The target is the ubiquitin-like protein pmt3/smt3 from Euphorbia lathyris.

Target sequence: MESRTKDPDIQRLTIRVKTQDGNLRNYMINKHTLISKLLQNHCQRIDRDYRTVVFLINGERFDQKKTPAQLNLRNNAVIEAFVHMEGGGGINSSF

Starting antibody Fv, numbered sequentially along each chain: VH: QVQLQESGPGLVKPSQTLSLTCTVSAYPSKYVYFWNWIRQHPGKGLEWIGYILLERITKYNPSLKSRVTISRDTSKNQFSLKLSSVTAADTAVYYCARMRSSFALDSWGQGTTLTVSS VL: DIQMTQSPSSLSASVGDRVTITCRASQNIYNFLAWYQQKPGKVPKPLIYSASNLQSGVPSRFSGSGSGTDFTLTISSLQPEDVATYFCHQLLAYPSTFGAGTKLELK

The two are predicted to dock like this:
């Protein structure tokens, strides 16, 4: 049952995605849209393969096939993005 | 609570490679931690050296970049710092420390003093 | 690199005083700021994370405020055991960077 009036702003929230360089991108998303859609959009914007990026919320892995509502995310929640390095060594600032 | 303990030499000659190890007491956690090295120069200053995340993702302070390597051996609950070509400017207390996300360095080792002297 | 400027570099205060220490970032760091306490001869200890959240086990007389570029650590009523050097630390961008510290002395 929807509470009172359906307001588009009530159904949306801002998610912030932070990269290691301190870039922090804001995304508006419906709280019932899969979070993976936001993360894939983010990867396209930074020109990275979605499968190679590690995403954490408050230091934890999370099920990316869930919605912000299912993850209990609040407005201005921060997701941190880290590029996964293949084959040992670290991710260096080699760009 | 997690405990971190640094080990390594107390004295290193110029041009040599410093090698430090941090032993971490195991404690169950759902968190993915960053394992950091920090140093404190005589008289005050704290300097972030770098971290390792998920045993593979490293980030280093550009001021030290080509001289630093951080690695982790999860089978031994250890992570290490190698700093090559040391000079007197590398004399400091070296700390290992744990961090969750972009919060704070929430657990620190006791620190180990490195002196670089001929 | 994001520079962190702490002030004052040192101060003296009496037991019971309200103490404020400030930290300024060279660019917007939102709330990605931590505060640490380092007592003489000891290792740094976390006090505040995310600008305003008190670390577990830290006395409630400590508080943090601010966002963006200007941040404040406050001790509401100074105690003798609060003699220490205090550091701010930005965690928005790597290399993460510390302020130079504020040495707090009693009296």
């Amino acid at each position: 049952m929807e509470s009172r009036t359906k307001d588009p702003d009530i159904q949306r929230l801002t998610i912030r995605v932070k990269t290691q360089d301190g870039n922090l991108r804001n995304y508006m998303i419906n709280k019932h849209t899969l979070i993976s859609k936001l993360l894939q959009n983010h990867c396209q914007r930074i020109d990275r393969d979605y499968r190679t990026v590690v995403f954490l919320i408050n230091g934890e892995r999370f099920d990316q096939k869930k919605t912000p509502a299912q993850l209990n995310l609040r407005n201005n929640a921060v997701i941190e993005a880290f590029v996964h390095m293949e084959g040992g060594g670290g991710i260096n600032s080699s760009f | 609570q997690v405990q971190l303990q640094e080990s390594g030499p107390g004295l290193v000659k110029p041009s040599q490679t410093l090698s430090l190890t941090c032993t971490v007491s195991a404690y169950p956690s759902k968190y993915v931690y960053f394992w950091n090295w920090i140093r404190q120069h005589p008289g005050k200053g704290l300097e972030w050296i770098g971290y390792i995340l998920l045993e593979r993702i490293t980030k280093y302070n550009p001021s030290l970049k080509s001289r630093v390597t951080i690695s982790r051996d999860t089978s031994k609950n250890q992570f290490s710092l190698k700093l090559s070509s040391v000079t007197a400017a590398d004399t400091a207390v070296y700390y290992c420390a744990r961090m969750r996300s972009s919060f704070a360095l929430d657990s620190w080792g006791q620190g180990t003093t490195l002196t670089v002297s001929s | 690199d994001i520079q962190m400027t702490q002030s004052p570099s040192s101060l003296s205060a009496s037991v019971g005083d309200r103490v404020t220490i400030t930290c300024r970032a060279s660019q917007n760091i939102y709330n990605f700021l931590a505060w640490y306490q380092q007592k003489p001869g000891k290792v740094p200890k976390p006090l505040i994370y995310s600008a305003s959240n008190l670390q577990s086990g830290v006395p409630s007389r400590f508080s943090g405020s601010g966002s963006g570029t200007d941040f404040t650590l406050t001790i509401s009523s100074l105690q003798p055991e609060d003699v220490a050097t205090y550091f701010c630390h930005q965690l928005l961008a790597y290399p993460s960077t510390f302020g130079a510290g504020t040495k707090l002395e009693l009296k």

All structures and binding effects here are computed predictions, not experimental findings.

## VH Ile57 to Leu

Problem: Is VH Ile57 to Leu a predicted upgrade or downgrade for binding?

Solution: Neither, so the working design stays. In CDR-H2, isoleucine packs against target Val83 and His84, while leucine reaches Val54 and His84. The two hydrophobic isomers seem to trade contacts evenly.

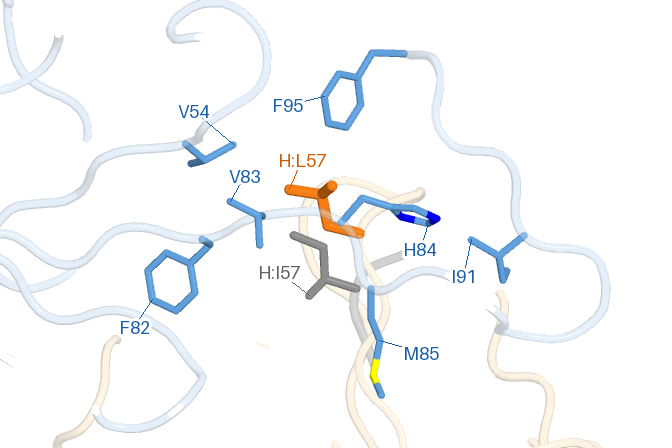
VH Ile57 to Leu near target Val54, Val83 and His84, with the old side chain gray, the new one orange and the target blue. The close-ups each come from a single predicted structure, whose polar contacts are dashed; a bond that most other predictions lack is treated as absent in the text.

## VH Arg56 to Leu

Problem: Does VH Arg56 to Leu improve or worsen predicted binding?

Solution: It looks neutral and is not kept. This CDR-H2 arginine only grazes target His84, Met85, Gly87 and Ile91, and leucine just brushes His84. VH Ile57 loses its His84 contact and VH Ser102 its hydrogen bond to target Lys18, at no evident cost.

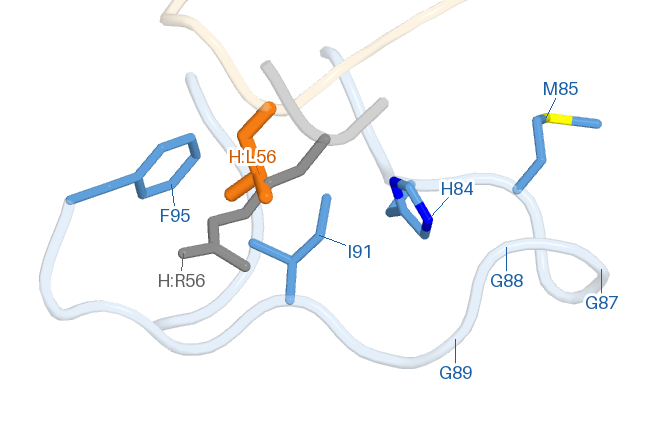
VH Arg56 to Leu near target His84, Met85, Gly87 and Ile91.

## VH Arg56 to Pro

Problem: How is VH Arg56 to Pro expected to bind compared with the working design?

Solution: More tightly, in the prediction, and it becomes the working design. Proline rests against target His84, which arginine hardly reached, while VH Ile57 gives up that contact. Its compact ring may suit this spot better than a long, flexible side chain.

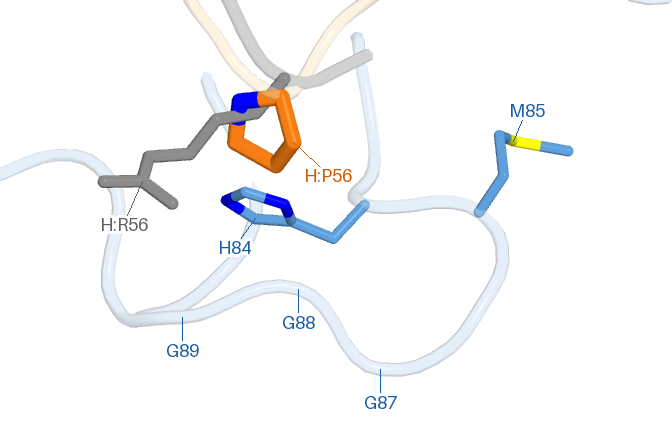
VH Arg56 to Pro near target His84 and Met85.

## VH Ser101 and Ser102 to Asn

Problem: Are VH Ser101 to Asn and VH Ser102 to Asn together a predicted upgrade or downgrade?

Solution: A large downgrade, and both are dropped. These CDR-H3 serines each hydrogen-bond to target Glu80, with Ser101 also lying against Asn58 and Ser102 bonding to Lys18. The candidate cannot be placed reliably on the target. Larger amides may not fit this polar network, though either edit could be responsible.

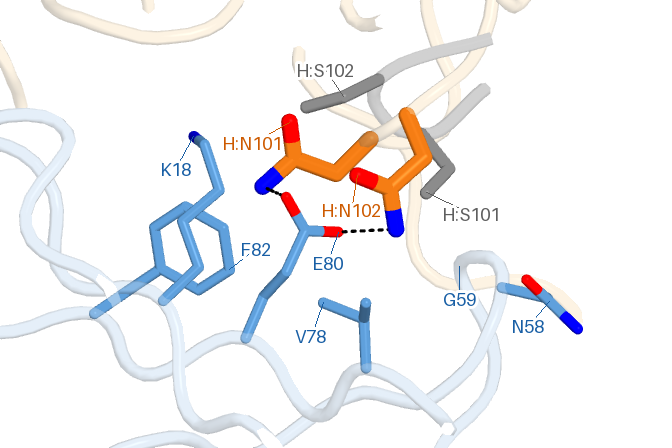
VH Ser101 and Ser102 to Asn near target Lys18, Asn58 and Glu80.

## VH Ser101 to Thr

Problem: Does VH Ser101 to Thr help or hurt predicted binding?

Solution: It hurts, so serine stays. Threonine keeps the bond to target Glu80 and the packing on Asn58, and adds Gly59, while VH Ile57 regains His84. Those contacts don't explain the decline, but the extra methyl may crowd a snug site.

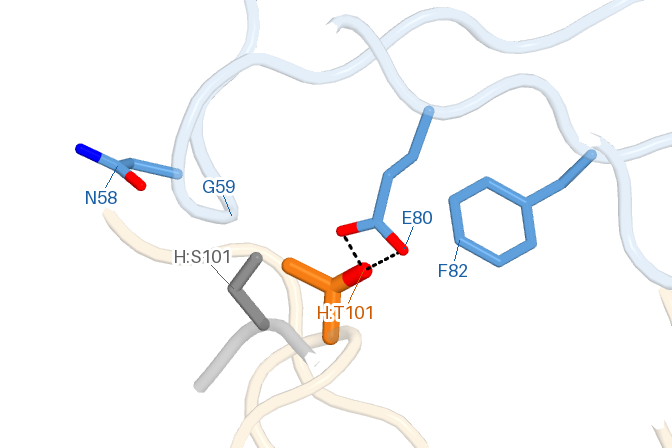
VH Ser101 to Thr near target Asn58, Gly59 and Glu80.

## VH Pro56 to Asp

Problem: How does modelled binding with VH Pro56 to Asp compare with the working design?

Solution: It is about the same, and proline stays. Aspartate only skims target His84, but VH Ile57 resumes packing there, perhaps compensating. Proline's ring is apparently not essential.

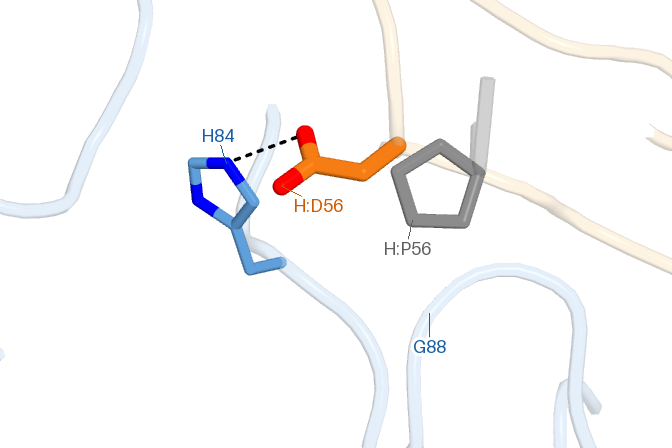
VH Pro56 to Asp near target His84 and Gly88.

## VH Lys59 to Asn

Problem: Is VH Lys59 to Asn an expected upgrade or downgrade?

Solution: An upgrade, and it joins the working design. The CDR-H2 lysine has only glancing contact with target Gln20 and Met85, whereas asparagine packs against Met85. VH Leu53 gains target Val54, VH Ile57 trades Phe82 for His84, and the VH Thr58 backbone bonds to His84. A shorter, uncharged side chain may let the loop settle closer.

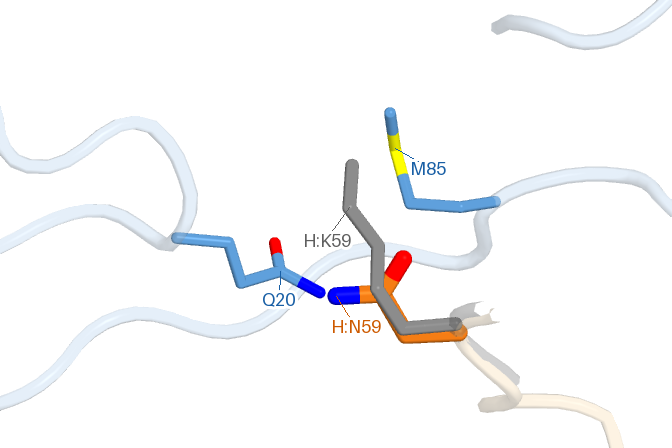
VH Lys59 to Asn near target Gln20 and Met85, with the old binder laid onto the new pose.

## VH Phe34 to Leu, VL Phe32 to Tyr

Problem: Do VH Phe34 to Leu and VL Phe32 to Tyr improve or worsen predicted binding?

Solution: They improve it, and both carry forward. In CDR-H1, leucine keeps phenylalanine's hydrophobic contact with target Phe82. In CDR-L1, tyrosine likewise stays against target Lys18. VH Ile57 recovers Phe82, while VH Thr58 loses hydrogen bonds to target His84 and Met85, and VH Val68 one to Gly88. Packing around Phe82 may be better, but neither edit can be credited alone.

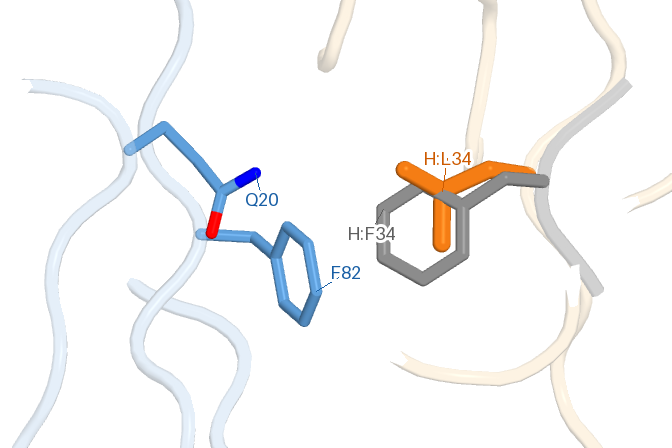
VH Phe34 to Leu near target Gln20 and Phe82.

## VH Arg100 to Asp, VH Phe103 to Leu

Problem: How should VH Arg100 to Asp plus VH Phe103 to Leu bind relative to the working design?

Solution: Far more weakly, by prediction, so neither is kept. In CDR-H3, arginine bonds to the backbone of target Asn58 and phenylalanine packs on that residue. Neither replacement holds a lasting contact. VH Ser101 also loses Asn58, and VH Ser102 loses bonds to target Lys18 and Glu80. Aspartate may be unwelcome near acidic Glu80, or the ring may be missed.

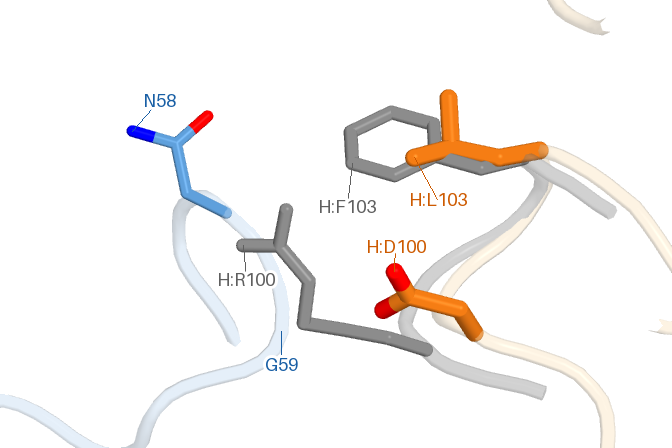
VH Arg100 to Asp and Phe103 to Leu near target Asn58 and Gly59.

## VH Phe103 to Tyr

Problem: For predicted binding, is VH Phe103 to Tyr an upgrade or a downgrade?

Solution: A sideways move, so phenylalanine remains. Tyrosine hydrogen-bonds to target Asn58 in place of packing on it, while VH Arg100 loses its bond there. One polar contact seems to replace another.

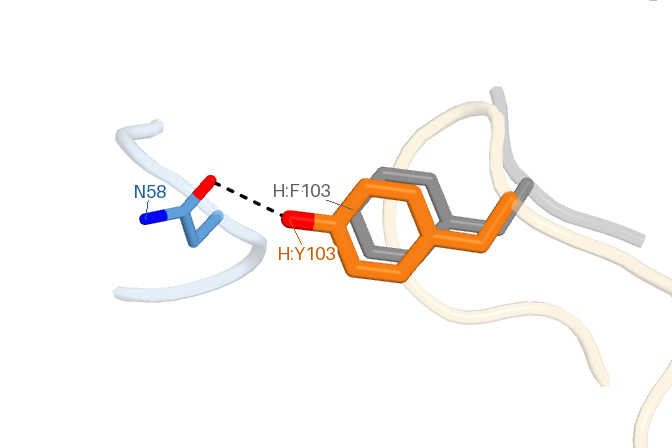
VH Phe103 to Tyr beside target Asn58.

## VH Pro56 to Val, VL Leu91 to Ile

Problem: Do VH Pro56 to Val and VL Leu91 to Ile strengthen or weaken modelled binding?

Solution: Neither, and the pair is set aside. Proline's backbone by now bonds to target His84, while valine only brushes His84 and Asn92. VH Thr58 also loses a backbone bond to target Met85. In CDR-L3, isoleucine gains a backbone bond to target Lys18, which leucine scarcely met. The effects may cancel, or each may be small.

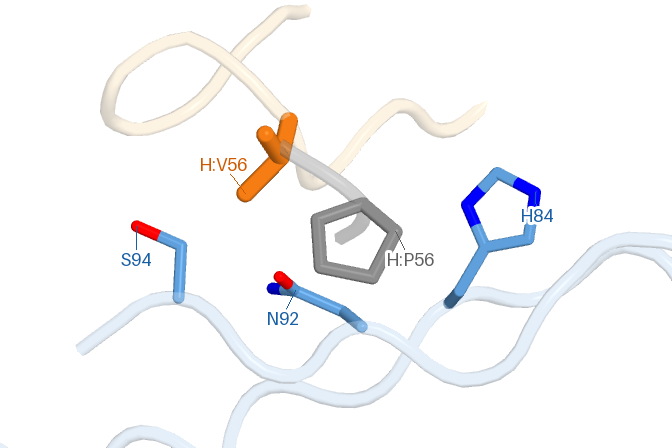
VH Pro56 to Val near target His84 and Asn92.

## VH Thr58 to Tyr

Problem: How does VH Thr58 to Tyr compare with the working design in predicted binding?

Solution: About equally, so threonine stays. Its backbone pairing with target Met85 gives way to tyrosine packing on Gly88, and VH Pro56 loses its His84 bond. This glycine-rich stretch is probably flexible enough to accept either arrangement.

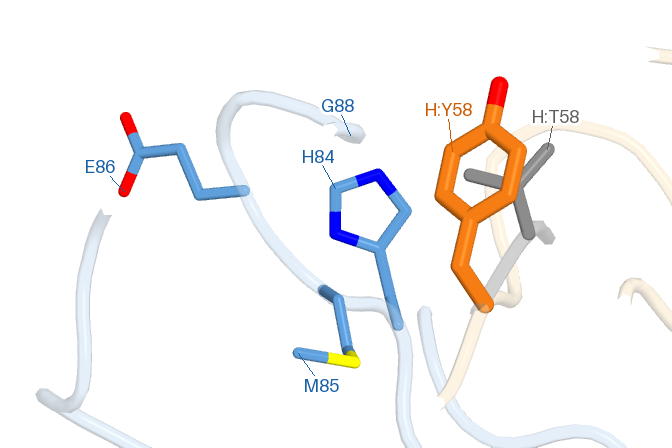
VH Thr58 to Tyr near target His84, Met85 and Gly88.

## VH Asn59 to Val, VH Ser101 to Lys

Problem: Are VH Asn59 to Val and VH Ser101 to Lys a computed upgrade or downgrade?

Solution: A downgrade, and both are discarded. Valine packs on target Gln20 instead of Met85. Lysine packs on and bonds to target Asn58 but, despite its positive charge, lacks serine's bond to Glu80. VH Ser102 loses its backbone bond to Glu80, and VH Phe103 its Asn58 contact. Crowding at 101 would fit the threonine result, although valine may contribute.

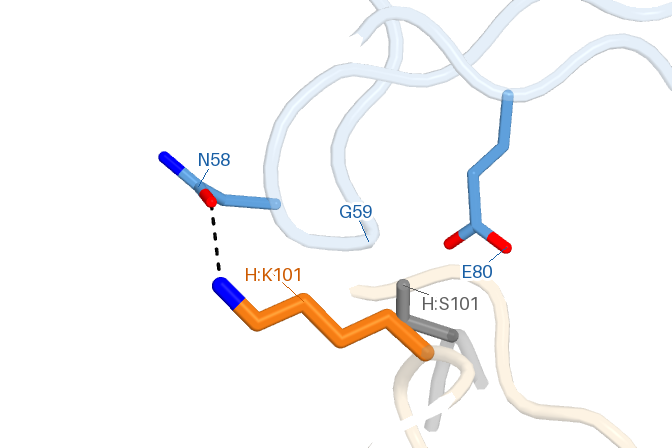
VH Ser101 to Lys near target Asn58, Gly59 and Glu80.

## VH Leu34 to Glu

Problem: Does VH Leu34 to Glu improve or worsen expected binding?

Solution: It worsens it sharply, so leucine stays. Leucine sits against target Phe82, and with glutamate the model finds no trustworthy arrangement of the complex. Burying a negative charge against that nonpolar ring is probably costly.

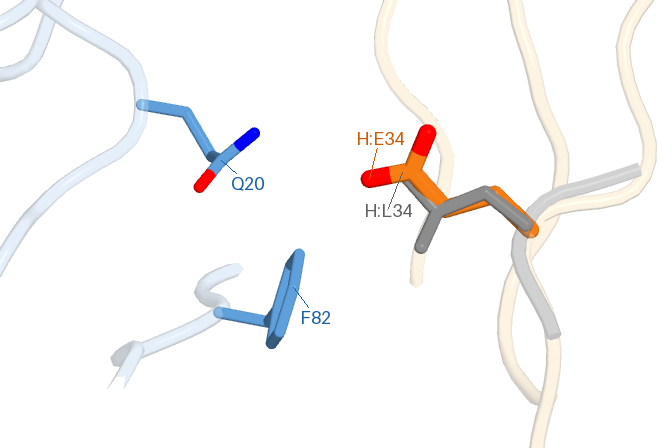
VH Leu34 to Glu near target Gln20 and Phe82, with the variant laid onto the earlier design's pose.

## VH Tyr60 to Thr

Problem: How is VH Tyr60 to Thr predicted to bind next to the working design?

Solution: Much the same, and tyrosine stays. The CDR-H2 ring lies against target Gly87, which threonine hardly reaches. That contact appears to be worth little.

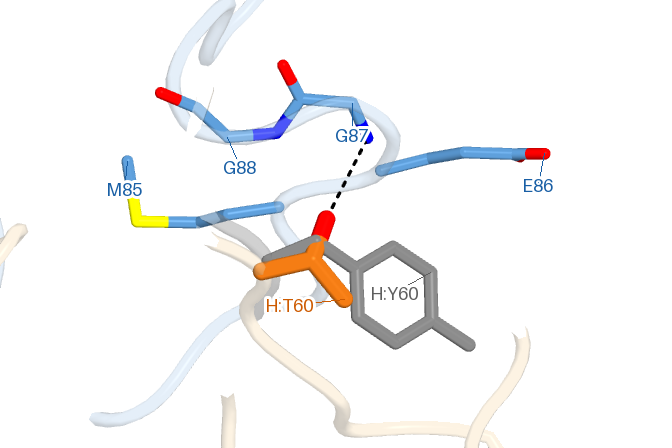
VH Tyr60 to Thr near target Glu86 and Gly87.

## VH Tyr31 to Ser, VH Leu53 to Lys

Problem: Are VH Tyr31 to Ser and VH Leu53 to Lys a predicted upgrade or downgrade?

Solution: A large downgrade, and neither is kept. The CDR-H1 tyrosine covers target Gly59 and Glu60, and the CDR-H2 leucine packs on Val54 and Phe82. No dependable binding geometry emerges for the candidate. Losing the ring, putting charge on a hydrophobic patch, or both could explain it.

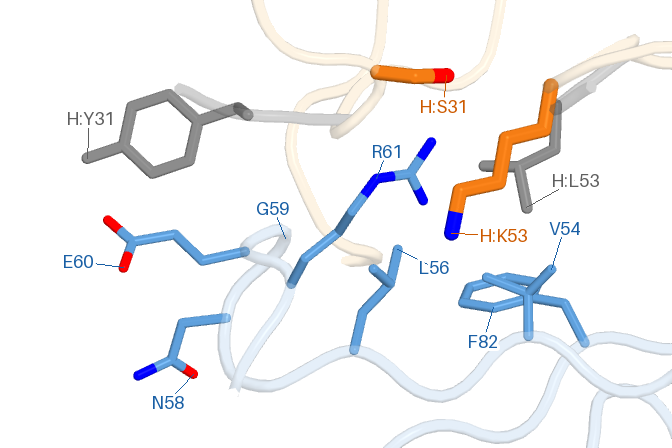
VH Tyr31 to Ser and Leu53 to Lys near target Val54, Gly59, Glu60 and Phe82, with the variant laid onto the earlier design's pose.

## What the target wants

The best design carries VH Phe34 to Leu, Arg56 to Pro and Lys59 to Asn, plus VL Phe32 to Tyr. It is predicted to bind far better than the start, with a confidently modelled interface.

Final sequence: VH: QVQLQESGPGLVKPSQTLSLTCTVSAYPSKYVYLWNWIRQHPGKGLEWIGYILLEPITNYNPSLKSRVTISRDTSKNQFSLKLSSVTAADTAVYYCARMRSSFALDSWGQGTTLTVSS VL: DIQMTQSPSSLSASVGDRVTITCRASQNIYNYLAWYQQKPGKVPKPLIYSASNLQSGVPSRFSGSGSGTDFTLTISSLQPEDVATYFCHQLLAYPSTFGAGTKLELK

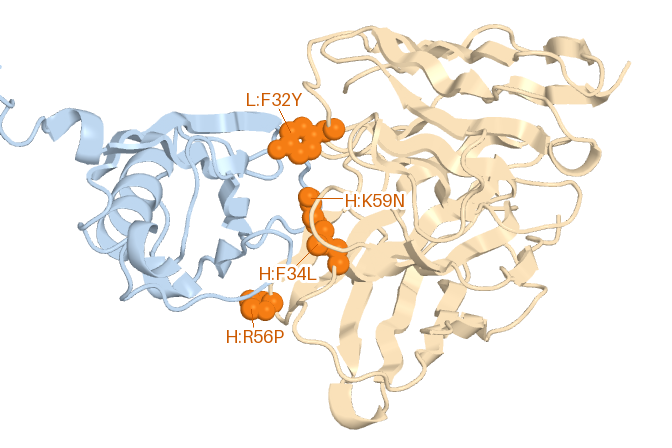
The final complex, with the target pale blue, the binder pale orange and the side chains that differ from the start as orange spheres.

The predictions favor hydrophobic side chains at VH 34, 53 and 57, covering target Val54 and Phe82. They favor small serines at VH 101 and 102, bonding to target Glu80 and Lys18, with Arg100 and an aromatic residue at VH 103 beside target Asn58. VH Lys30 and Tyr31 meet target Glu60, and VL Tyr32 rests on target Lys18.

Along the target's His84 to Gly88 stretch, asparagine at VH 59 and proline at VH 56 do better than the original long, basic residues, though VH 56, 58 and 60 tolerate variety. The main things to avoid are charge against target Phe82 and extra bulk at VH 101.